The target is a GIY-YIG nuclease family protein from Streptomyces. Its site combines a largely hydrophobic helical surface with neighbouring strands and loops, and the binder is a nanobody. None of these binders has been made or tested, so every structure and binding effect is a computed prediction.

Target sequence: MLVHNCNKNQGIYVFNDLTKPGHVYVGKTNDFNVRLAKHIQLGRLADKADAICVHVCGDDTELRITEHIFKDQFQKMGIKLSSGIEGYGRNLYNARKYAVQLELPFEK

Starting nanobody: QVQLVESGGGLAQAGGSLRLSCAASGRTSSIFAMAWFRQPPGKEREFVAAGIWRGGSTYYADSVKGRFTISRDNAKNTVYLQMNSLKPEDTAVYYCAALVLDGSGSNPLPTYWGQGTQVTVSS

Modelled complex:
């Protein structure tokens, strides 16, 4: 498992979706344990340990932008997603990119 | 944090075969997926094939399906691209890429690239 200890339960999770062979599920959550348990109940995931969880610090905006980055990067690698790309997260990402060109701290 | 080195490129005849290798070193435990891209002469880089490091899922561009196979050797941290039934249009610089999960930086999902290896297919 690539996840450091998930004591802080907020972040992005990734797993091979058992209900859509060859598709990867990417999602965000404020509580990995609750959300992964629901995916197990829905048959998408067999065990929480089969998911990779990445902790994300910050508020809901940062979480949504990070989820968009993951989905976008996976698609660029040719990976099929079972979850759709959320338009709200894409809009937030685009707005942050524009603000970064105006010398906000997000750009390095 | 992750270094990728491609090998196995060279000259092939149409209808022939080549096997490309991409050896990963460094923090390889964080690799989520590895992929092959190629850049034909005078064209933009394009996706060829990808494999999920965890699980067995593989993905192929339509132009290579049935001819190319991506595989890996986890003990050697190496991914392969077996290229069969080569065509002149497969001529390109082939690049290995790794998608890495990294929670410590400002980019949680960086992509690492190899140097590229030339594949030339003559008629």
């Amino acid at each position: 498992m690539l996840v450091h200890n998930c004591n802080k339960n907020q972040g992005i999770y990734v797993f091979n979706d058992l209900t859509k062979p060859g598709h990867v599920y990417v999602g965000k959550t404020n509580d990995f344990n609750v959300r992964l348990a629901k995916h197990i109940q829905l048959g998408r995931l067999a065990d929480k340990a089969d998911a990779i969880c990445v902790h994300v610090c910050g508020d809901d905006t940062e979480l949504r932008i990070t989820e968009h980055i993951f989905k976008d990067q996976f698609q660029k690698m040719g990976i099929k997603l079972s979850s759709g790309i959320e338009g709200y997260g894409r809009n937030l990402y685009n707005a942050r990119k524009y603000a970064v060109q105006l010398e906000l701290p997000f750009e390095k | 944090q992750v270094q990728l080195v491609e090998s196995g490129g060279g000259l092939a005849q149409a209808g022939g075969s080549l096997r490309l290798s991409c050896a990963a070193s460094g923090r390889t435990s964080s690799i989520f997926a590895m992929a092959w891209f190629r850049q034909p002469p005078g064209k933009e880089r394009e996706f060829v094939a990808a494999g999920i490091w965890r699980g067995g899922s593989t993905y192929y561009a339509d132009s290579v399906k049935g001819r190319f196979t991506i595989s890996r050797d986890n003990a050697k941290n190496t991914v392969y691209l077996q290229m069969n039934s080569l065509k002149p249009e497969d001529t390109a610089v082939y690049y290995c890429a790794a998608l890495v999960l990294d929670g410590s930086g400002s980019n949680p999902l960086p992509t690492y690239w190899g140097q590229g290896t030339q594949v030339t297919v003559s008629s």

Numbering runs sequentially along each chain, rather than by an antibody scheme. At the start, the nanobody's three binding loops (CDR1, CDR2 and CDR3) and part of its framework cover target residues including Phe70, Gln73, Phe74, Met77 and Ile79. All mutations are in the binder, and each variant is built from and compared with the incumbent, the best design so far.

What happens when CDR3 takes Ala97 to Tyr and Leu101 to Trp? The predicted effect is negative. Ala97 sits against target Met77 and Leu101 against target Phe70, whereas the variant has no reliably modelled position. The larger rings may crowd these places, though either could be responsible. The starting design stays.

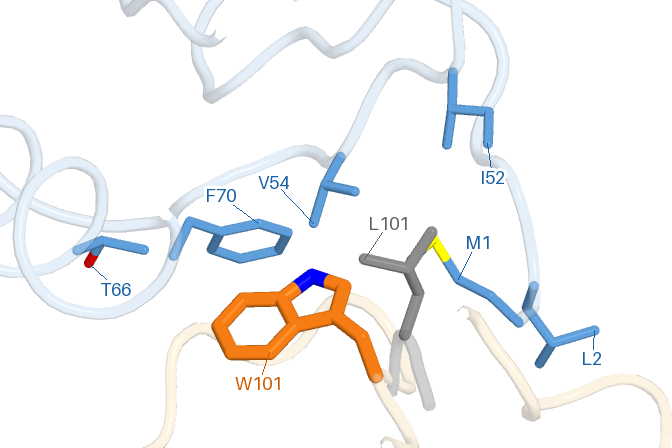
Leu101 to Trp, with the old side chain gray, the new one orange and target residues, including Ile52, Val54 and Phe70, blue. Throughout, dashed lines are the polar contacts of just the one model drawn; only those that persist from model to model count as bonds in the text.

How does CDR2 respond to Arg54 to Gln with Tyr59 to Ala? Predicted binding is essentially unchanged, and neither mutation is kept. Gln54 rests on target Ile52 as arginine does, suggesting that this contact needs no charge. Ala59 only grazes target Gly78 and Ile79, giving up tyrosine's packing on the latter, but binder Ile52 gains contact with target Phe74, which may compensate.

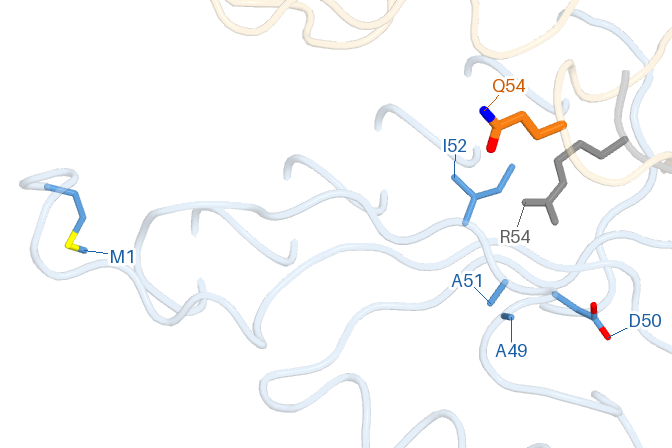
Arg54 to Gln beside target Asp50, Ala51 and Ile52.

What about Ala35 to Gly in CDR1 with Ser106 to Arg in CDR3? This pair is predicted to boost binding and becomes the incumbent. Without its methyl group, position 35 loses most of its contact with target Met77. Arg106 just reaches target Ile69, where serine has no lasting partner. These faint contacts do not explain the gain, and neither mutation can be credited alone.

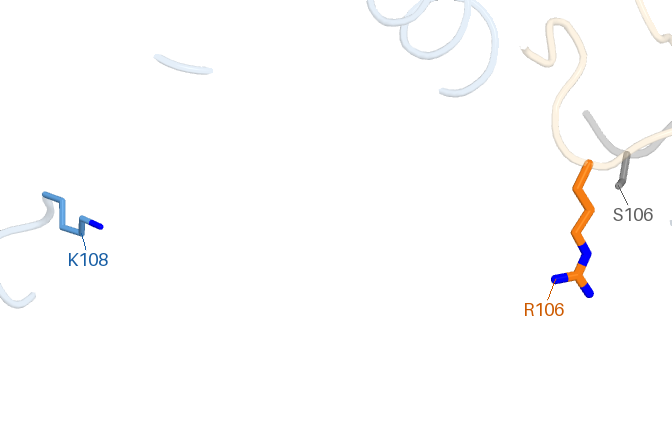
Ser106 to Arg, shown with target Lys108.

What follows from Pro108 to Val and Leu109 to Lys in CDR3? The predicted effect is strongly negative, and no dependable complex emerges. In the incumbent, Pro108 lies against target Thr66, Ile69 and Phe70. Leu109 covers target Phe70, Gln73 and Phe74, with a backbone hydrogen bond to that glutamine. Putting a charge among aromatic rings is probably costly, and losing proline may loosen the loop.

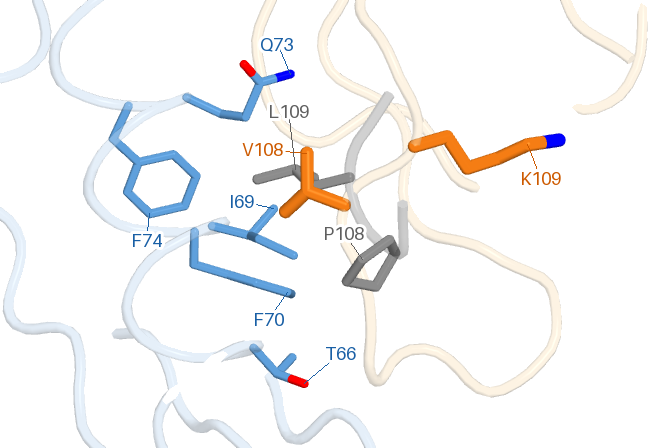
Pro108 to Val and Leu109 to Lys, overlaid on the earlier pose near target Ile69, Phe70, Gln73 and Phe74.

How does Ala33 to Gly in CDR1 fare alongside Pro108 to Arg? The variant is predicted to diminish binding sharply. Ala33 only brushes target Met77 and Ile79, so the more obvious loss is proline's compact fit against target Thr66, Ile69 and Phe70. The variant cannot be placed with confidence, however, and a more flexible CDR1 could also contribute.

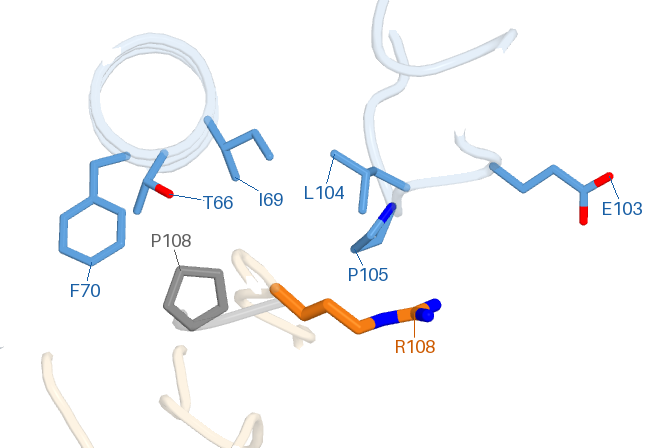
Pro108 to Arg among target Thr66, Ile69, Phe70 and Leu104.

What if the reversal Arg106 to Ser accompanies Pro108 to Asp? The predicted effect is negative. Neither new residue holds a steady contact, so proline's packing and arginine's light touch on target Ile69 disappear. Binder Leu101 gains target Phe74, but target Gln73 loses both its packing with binder Leu99 and its backbone hydrogen bond with binder Leu109. Aspartate seems a poor substitute on this mostly nonpolar surface.

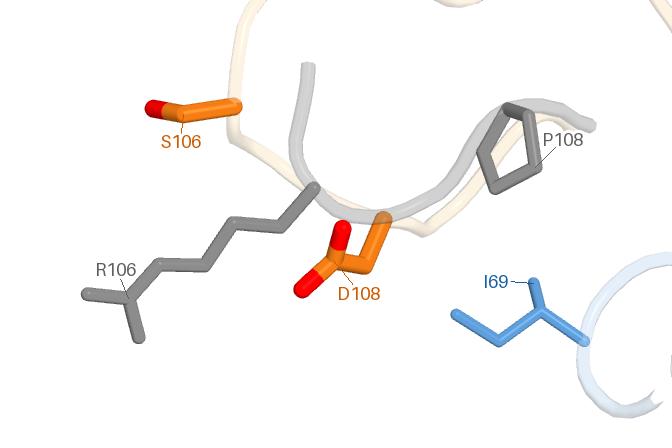
Pro108 to Asp and Arg106 to Ser near target Ile69, with the old binder overlaid on the new pose.

What do Ser57 to Ala and Tyr59 to Phe do in CDR2? They are predicted to diminish binding greatly. Ser57 lightly touches target Asn16 and Gly22, while Tyr59 hydrogen-bonds to the backbone of target Gly22 and leans on target Ile79 and Lys80. Each mutation removes a hydroxyl. The tyrosine's bond is the likelier loss, although the variant's own contacts are uncertain.

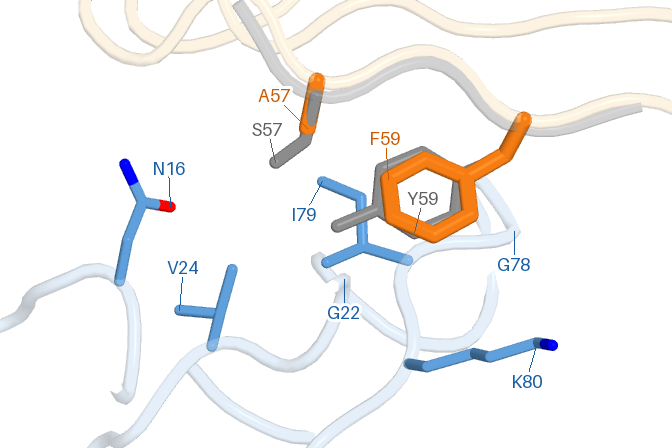
Tyr59 to Phe and Ser57 to Ala, overlaid on the earlier pose near target Asn16, Gly22, Ile79 and Lys80.

How does CDR3 take Leu99 to Ile with Pro108 to Thr? A large negative effect is predicted. Ile99 keeps leucine's partners, target Gln73, Phe74 and Met77, but Thr108 retains only a glancing contact with target Ile69. The binder shifts, and its Leu109 leaves target Phe74. Every replacement of Pro108 so far accompanies a loss, which points to the proline, though it never changes alone.

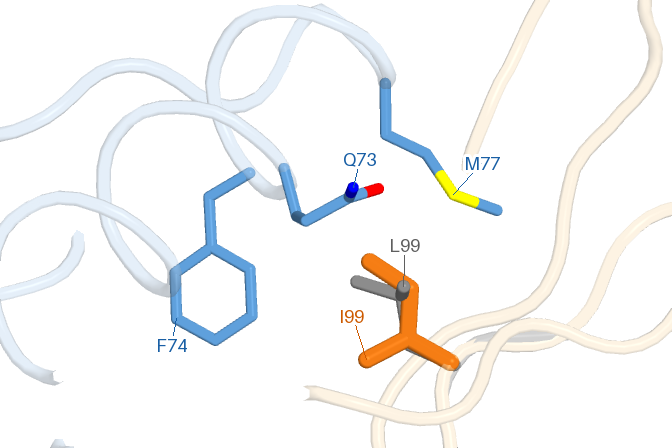
Leu99 to Ile against target Gln73, Phe74 and Met77, with the old binder overlaid on the new pose.

What comes of pairing Tyr59 to Phe with Asn107 to Gln in CDR3? The predicted effect is strongly negative, with no trustworthy placement on the target. Asn107 merely skims target Ile69 and Gln73. Phenylalanine keeps the ring at 59 but cannot bond to the backbone of target Gly22, and two large losses sharing this mutation suggest that the hydroxyl matters in this incumbent.

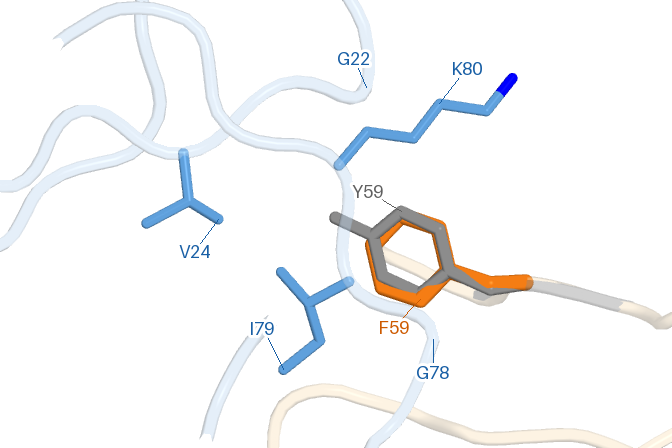
Tyr59 to Phe, overlaid on the earlier pose near target Gly22, Ile79 and Lys80.

And Leu101 to Met with Arg106 to Asn? These CDR3 mutations are predicted to diminish binding. Leu101 rests on target Val54 and Phe70, whereas methionine meets target Leu104 instead. Asn106 makes only faint contacts, with target Ile69, Tyr93, Lys97 and Tyr98. Branched leucine may fit the hydrophobic patch better than flexible methionine does.

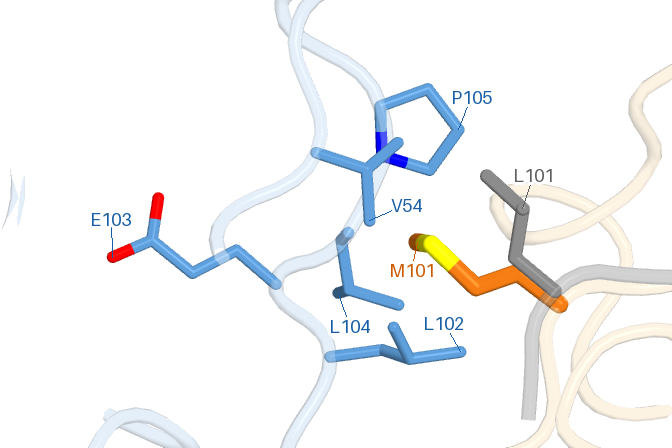
Leu101 to Met near target Val54 and Leu104, with the old binder overlaid on the new pose.

What results from Ser57 to Tyr in CDR2 and Pro110 to Ala in CDR3? The predicted effect is positive, and both mutations pass into the incumbent. Tyr57 lies against target Asn16, Pro21 and Gly22, a surface serine hardly reaches, while Ala110 gives up a slight contact with target Gln73. The binder shifts: its Phe32 gains target Val24 and Ile79, and its Arg54 gains a backbone hydrogen bond with target Asn16. Meanwhile binder Leu99, Leu101 and Pro108 release target Gln73, Val54 and Ile69, respectively. Closer engagement by CDR1 and CDR2 may outweigh those losses, but either mutation could drive the shift.

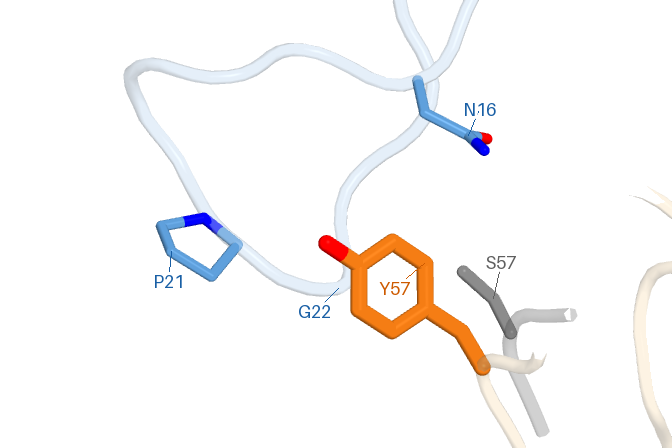
Ser57 to Tyr beside target Asn16, Pro21 and Gly22.

Where do Gly35 to Ile and Tyr59 to Met lead? The variant is predicted to diminish binding, and it docks differently. Position 35 trades a light touch on target Met77 for equally light ones on target Ile52 and Val54. Met59 lands on target Val54 and Phe70, abandoning tyrosine's partners, target Gly22, Gly78, Ile79 and Lys80. Added bulk at 35 or the missing hydrogen bond at 59 could unseat the earlier arrangement.

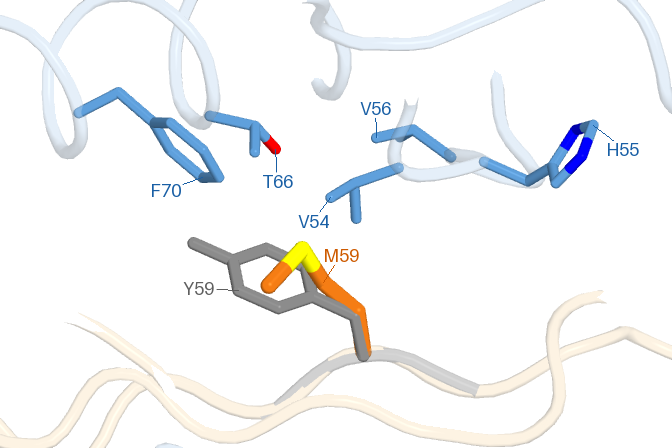
Tyr59 to Met near target Val54 and Phe70, with the old binder overlaid on the new pose.

What is the effect of Tyr57 to Phe with Leu101 to Gly? It is predicted to be strongly negative, and the variant's position is unresolved. Leu101 now nestles among target Val14, Ile52, Phe70 and Phe74, and glycine has no side chain to fill that space. This probably matters more than the hydroxyl lost beside target Asn16, Pro21 and Gly22, though the pair cannot be separated.

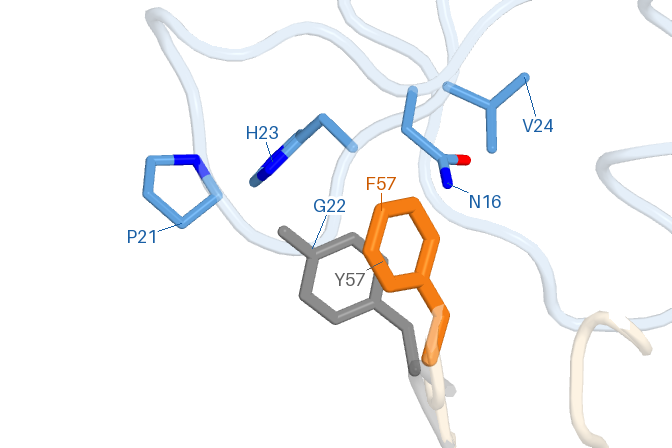
Tyr57 to Phe, overlaid on the earlier pose near target Asn16, Pro21 and Gly22.

How about Leu101 to Ala together with Leu109 to Asn? The pair is predicted to diminish binding severely, leaving no credible docking arrangement. Alanine is likely too short to span leucine's hydrophobic partners at 101. Asparagine puts a polar amide where Leu109 meets target Ile69, Phe70 and Gln73. Both changes plausibly strip nonpolar cover from target Phe70.

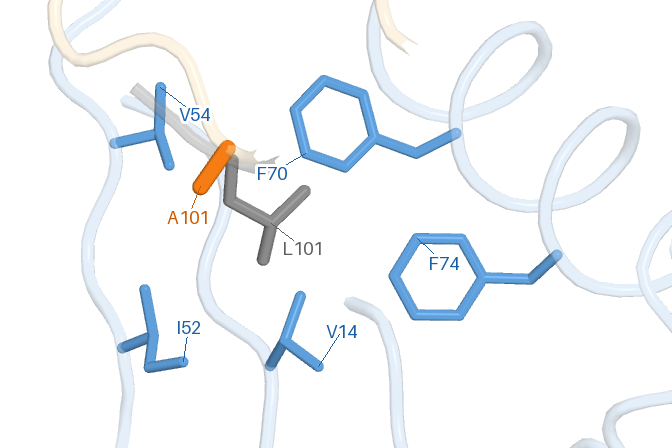
Leu101 to Ala, overlaid on the earlier pose among target Val14, Ile52, Phe70 and Phe74.

What happens with Ile52 to Asn and Tyr57 to Asp in the binder's CDR2? The variant is predicted to boost binding and takes over as incumbent. Position 52 exchanges packing on target Ile79 for a hydrogen bond to target Asn16. Asp57 keeps contact with target Gly22 but lets go of target Asn16 and Pro21. The new bond may repay the lost packing, suggesting that this edge suits polar side chains, although neither mutation is tried alone.

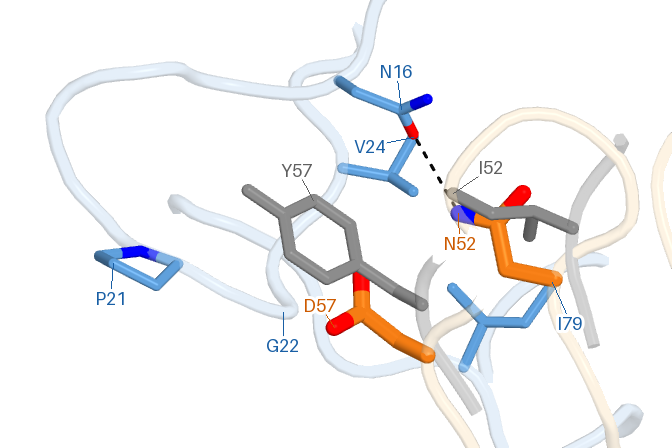
Tyr57 to Asp and Ile52 to Asn near target Asn16, Gly22 and Ile79.

How do Ala33 to Ile in CDR1 and Thr111 to Gln in CDR3 fare? Their predicted effect is strongly negative. Ala33 sits at the fringe of target Met77 and Ile79, and Thr111 hydrogen-bonds to target Gln73. Isoleucine may be too bulky, and glutamine too long to reproduce the bond, but the modelled complex is too uncertain to tell.

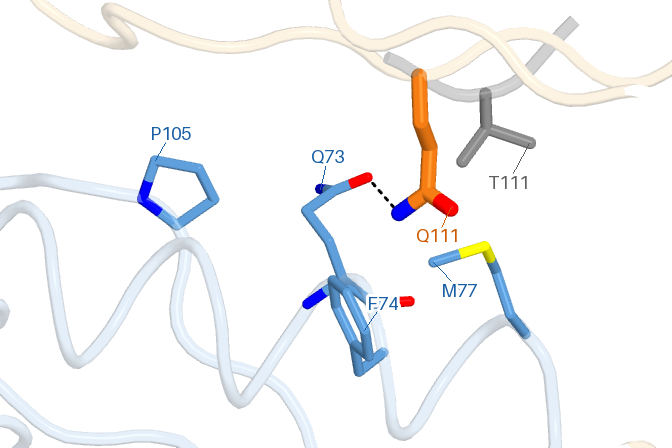
Thr111 to Gln near target Gln73, Phe74 and Met77.

What if Ala50 to Leu in CDR2 joins Thr111 to Met? This is predicted to diminish binding greatly. The binder adopts a different orientation, with Leu50 on target Leu102 and Met111 on target Ile52. Alanine's slight contact with target Met77 and threonine's hydrogen bond to target Gln73 are gone. Crowding near the target methionine, loss of that bond, or both could be the cause.

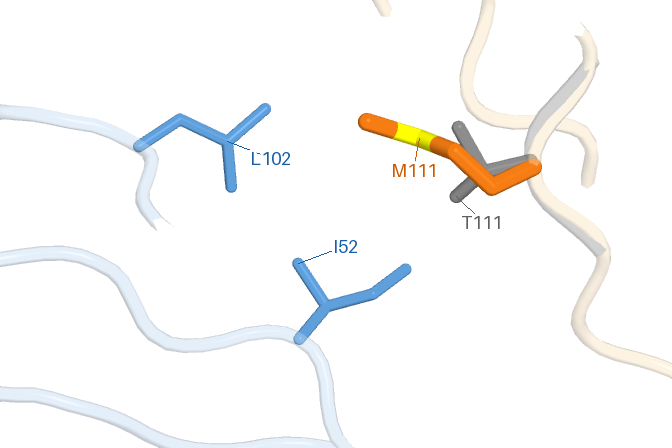
Thr111 to Met near target Ile52 and Leu102, with the old binder overlaid on the new pose.

What do Phe32 to Ile in CDR1 and Pro108 to Glu bring? The predicted effect is large and negative, with no well-defined complex. Phe32 spreads across target Val14, Val24, Ile52, Phe74 and Ile79, a reach that isoleucine probably cannot match. Pro108 by now rests on target Val54, an unpromising partner for charged glutamate. The incumbent stays.

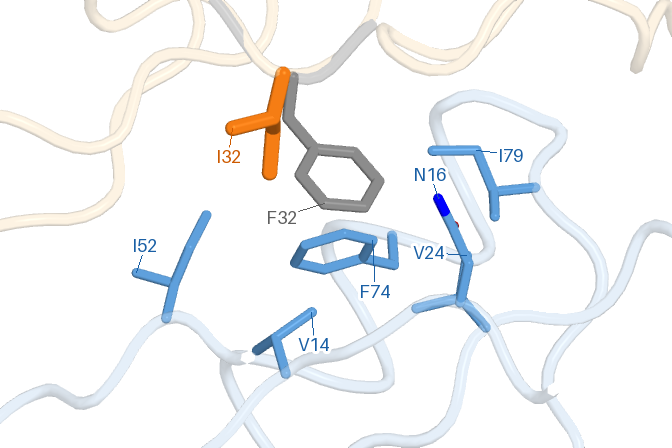
Phe32 to Ile, overlaid on the earlier pose among target Val14, Val24, Ile52, Phe74 and Ile79.

The best design overall carries Ala35 to Gly, Ile52 to Asn, Ser57 to Asp, Ser106 to Arg and Pro110 to Ala. It is predicted to bind far better than the starting nanobody, with moderate confidence in the modelled interface.

Final sequence: QVQLVESGGGLAQAGGSLRLSCAASGRTSSIFAMGWFRQPPGKEREFVAAGNWRGGDTYYADSVKGRFTISRDNAKNTVYLQMNSLKPEDTAVYYCAALVLDGSGRNPLATYWGQGTQVTVSS

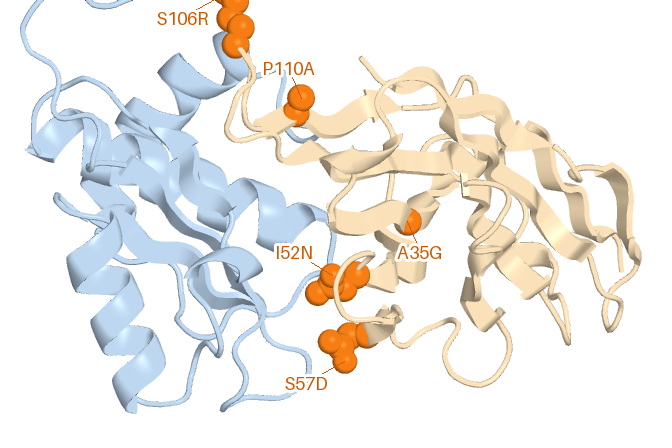
The whole final complex, with the target pale blue, the binder pale orange and side chains that differ from the start as orange spheres.

For this target, the predictions favor a hydrophobic centre bordered by well-placed hydrogen bonds. The centre calls for a broad aromatic ring at binder position 32 and leucines at 99, 101 and 109, which together cover target Val14, Ile52, Phe70 and Phe74. Binder Phe37, Phe47 and Ala97 surround target Met77, and proline is preferred at binder position 108. Around the border, the favored pairings are binder Tyr59 with the backbone of target Gly22, binder Thr111 with target Gln73, and binder Asn52, accompanied by Asp57, with target Asn16.

Because the mutations come in pairs, the lessons for single positions remain inferences. The predictions argue against adding bulk at binder positions 33, 35, 50 and 97 near target Met77, shrinking Phe32, replacing Leu101, putting polar or charged side chains at 108 or 109, and removing the hydroxyls of Tyr59 and Thr111 where they form hydrogen bonds.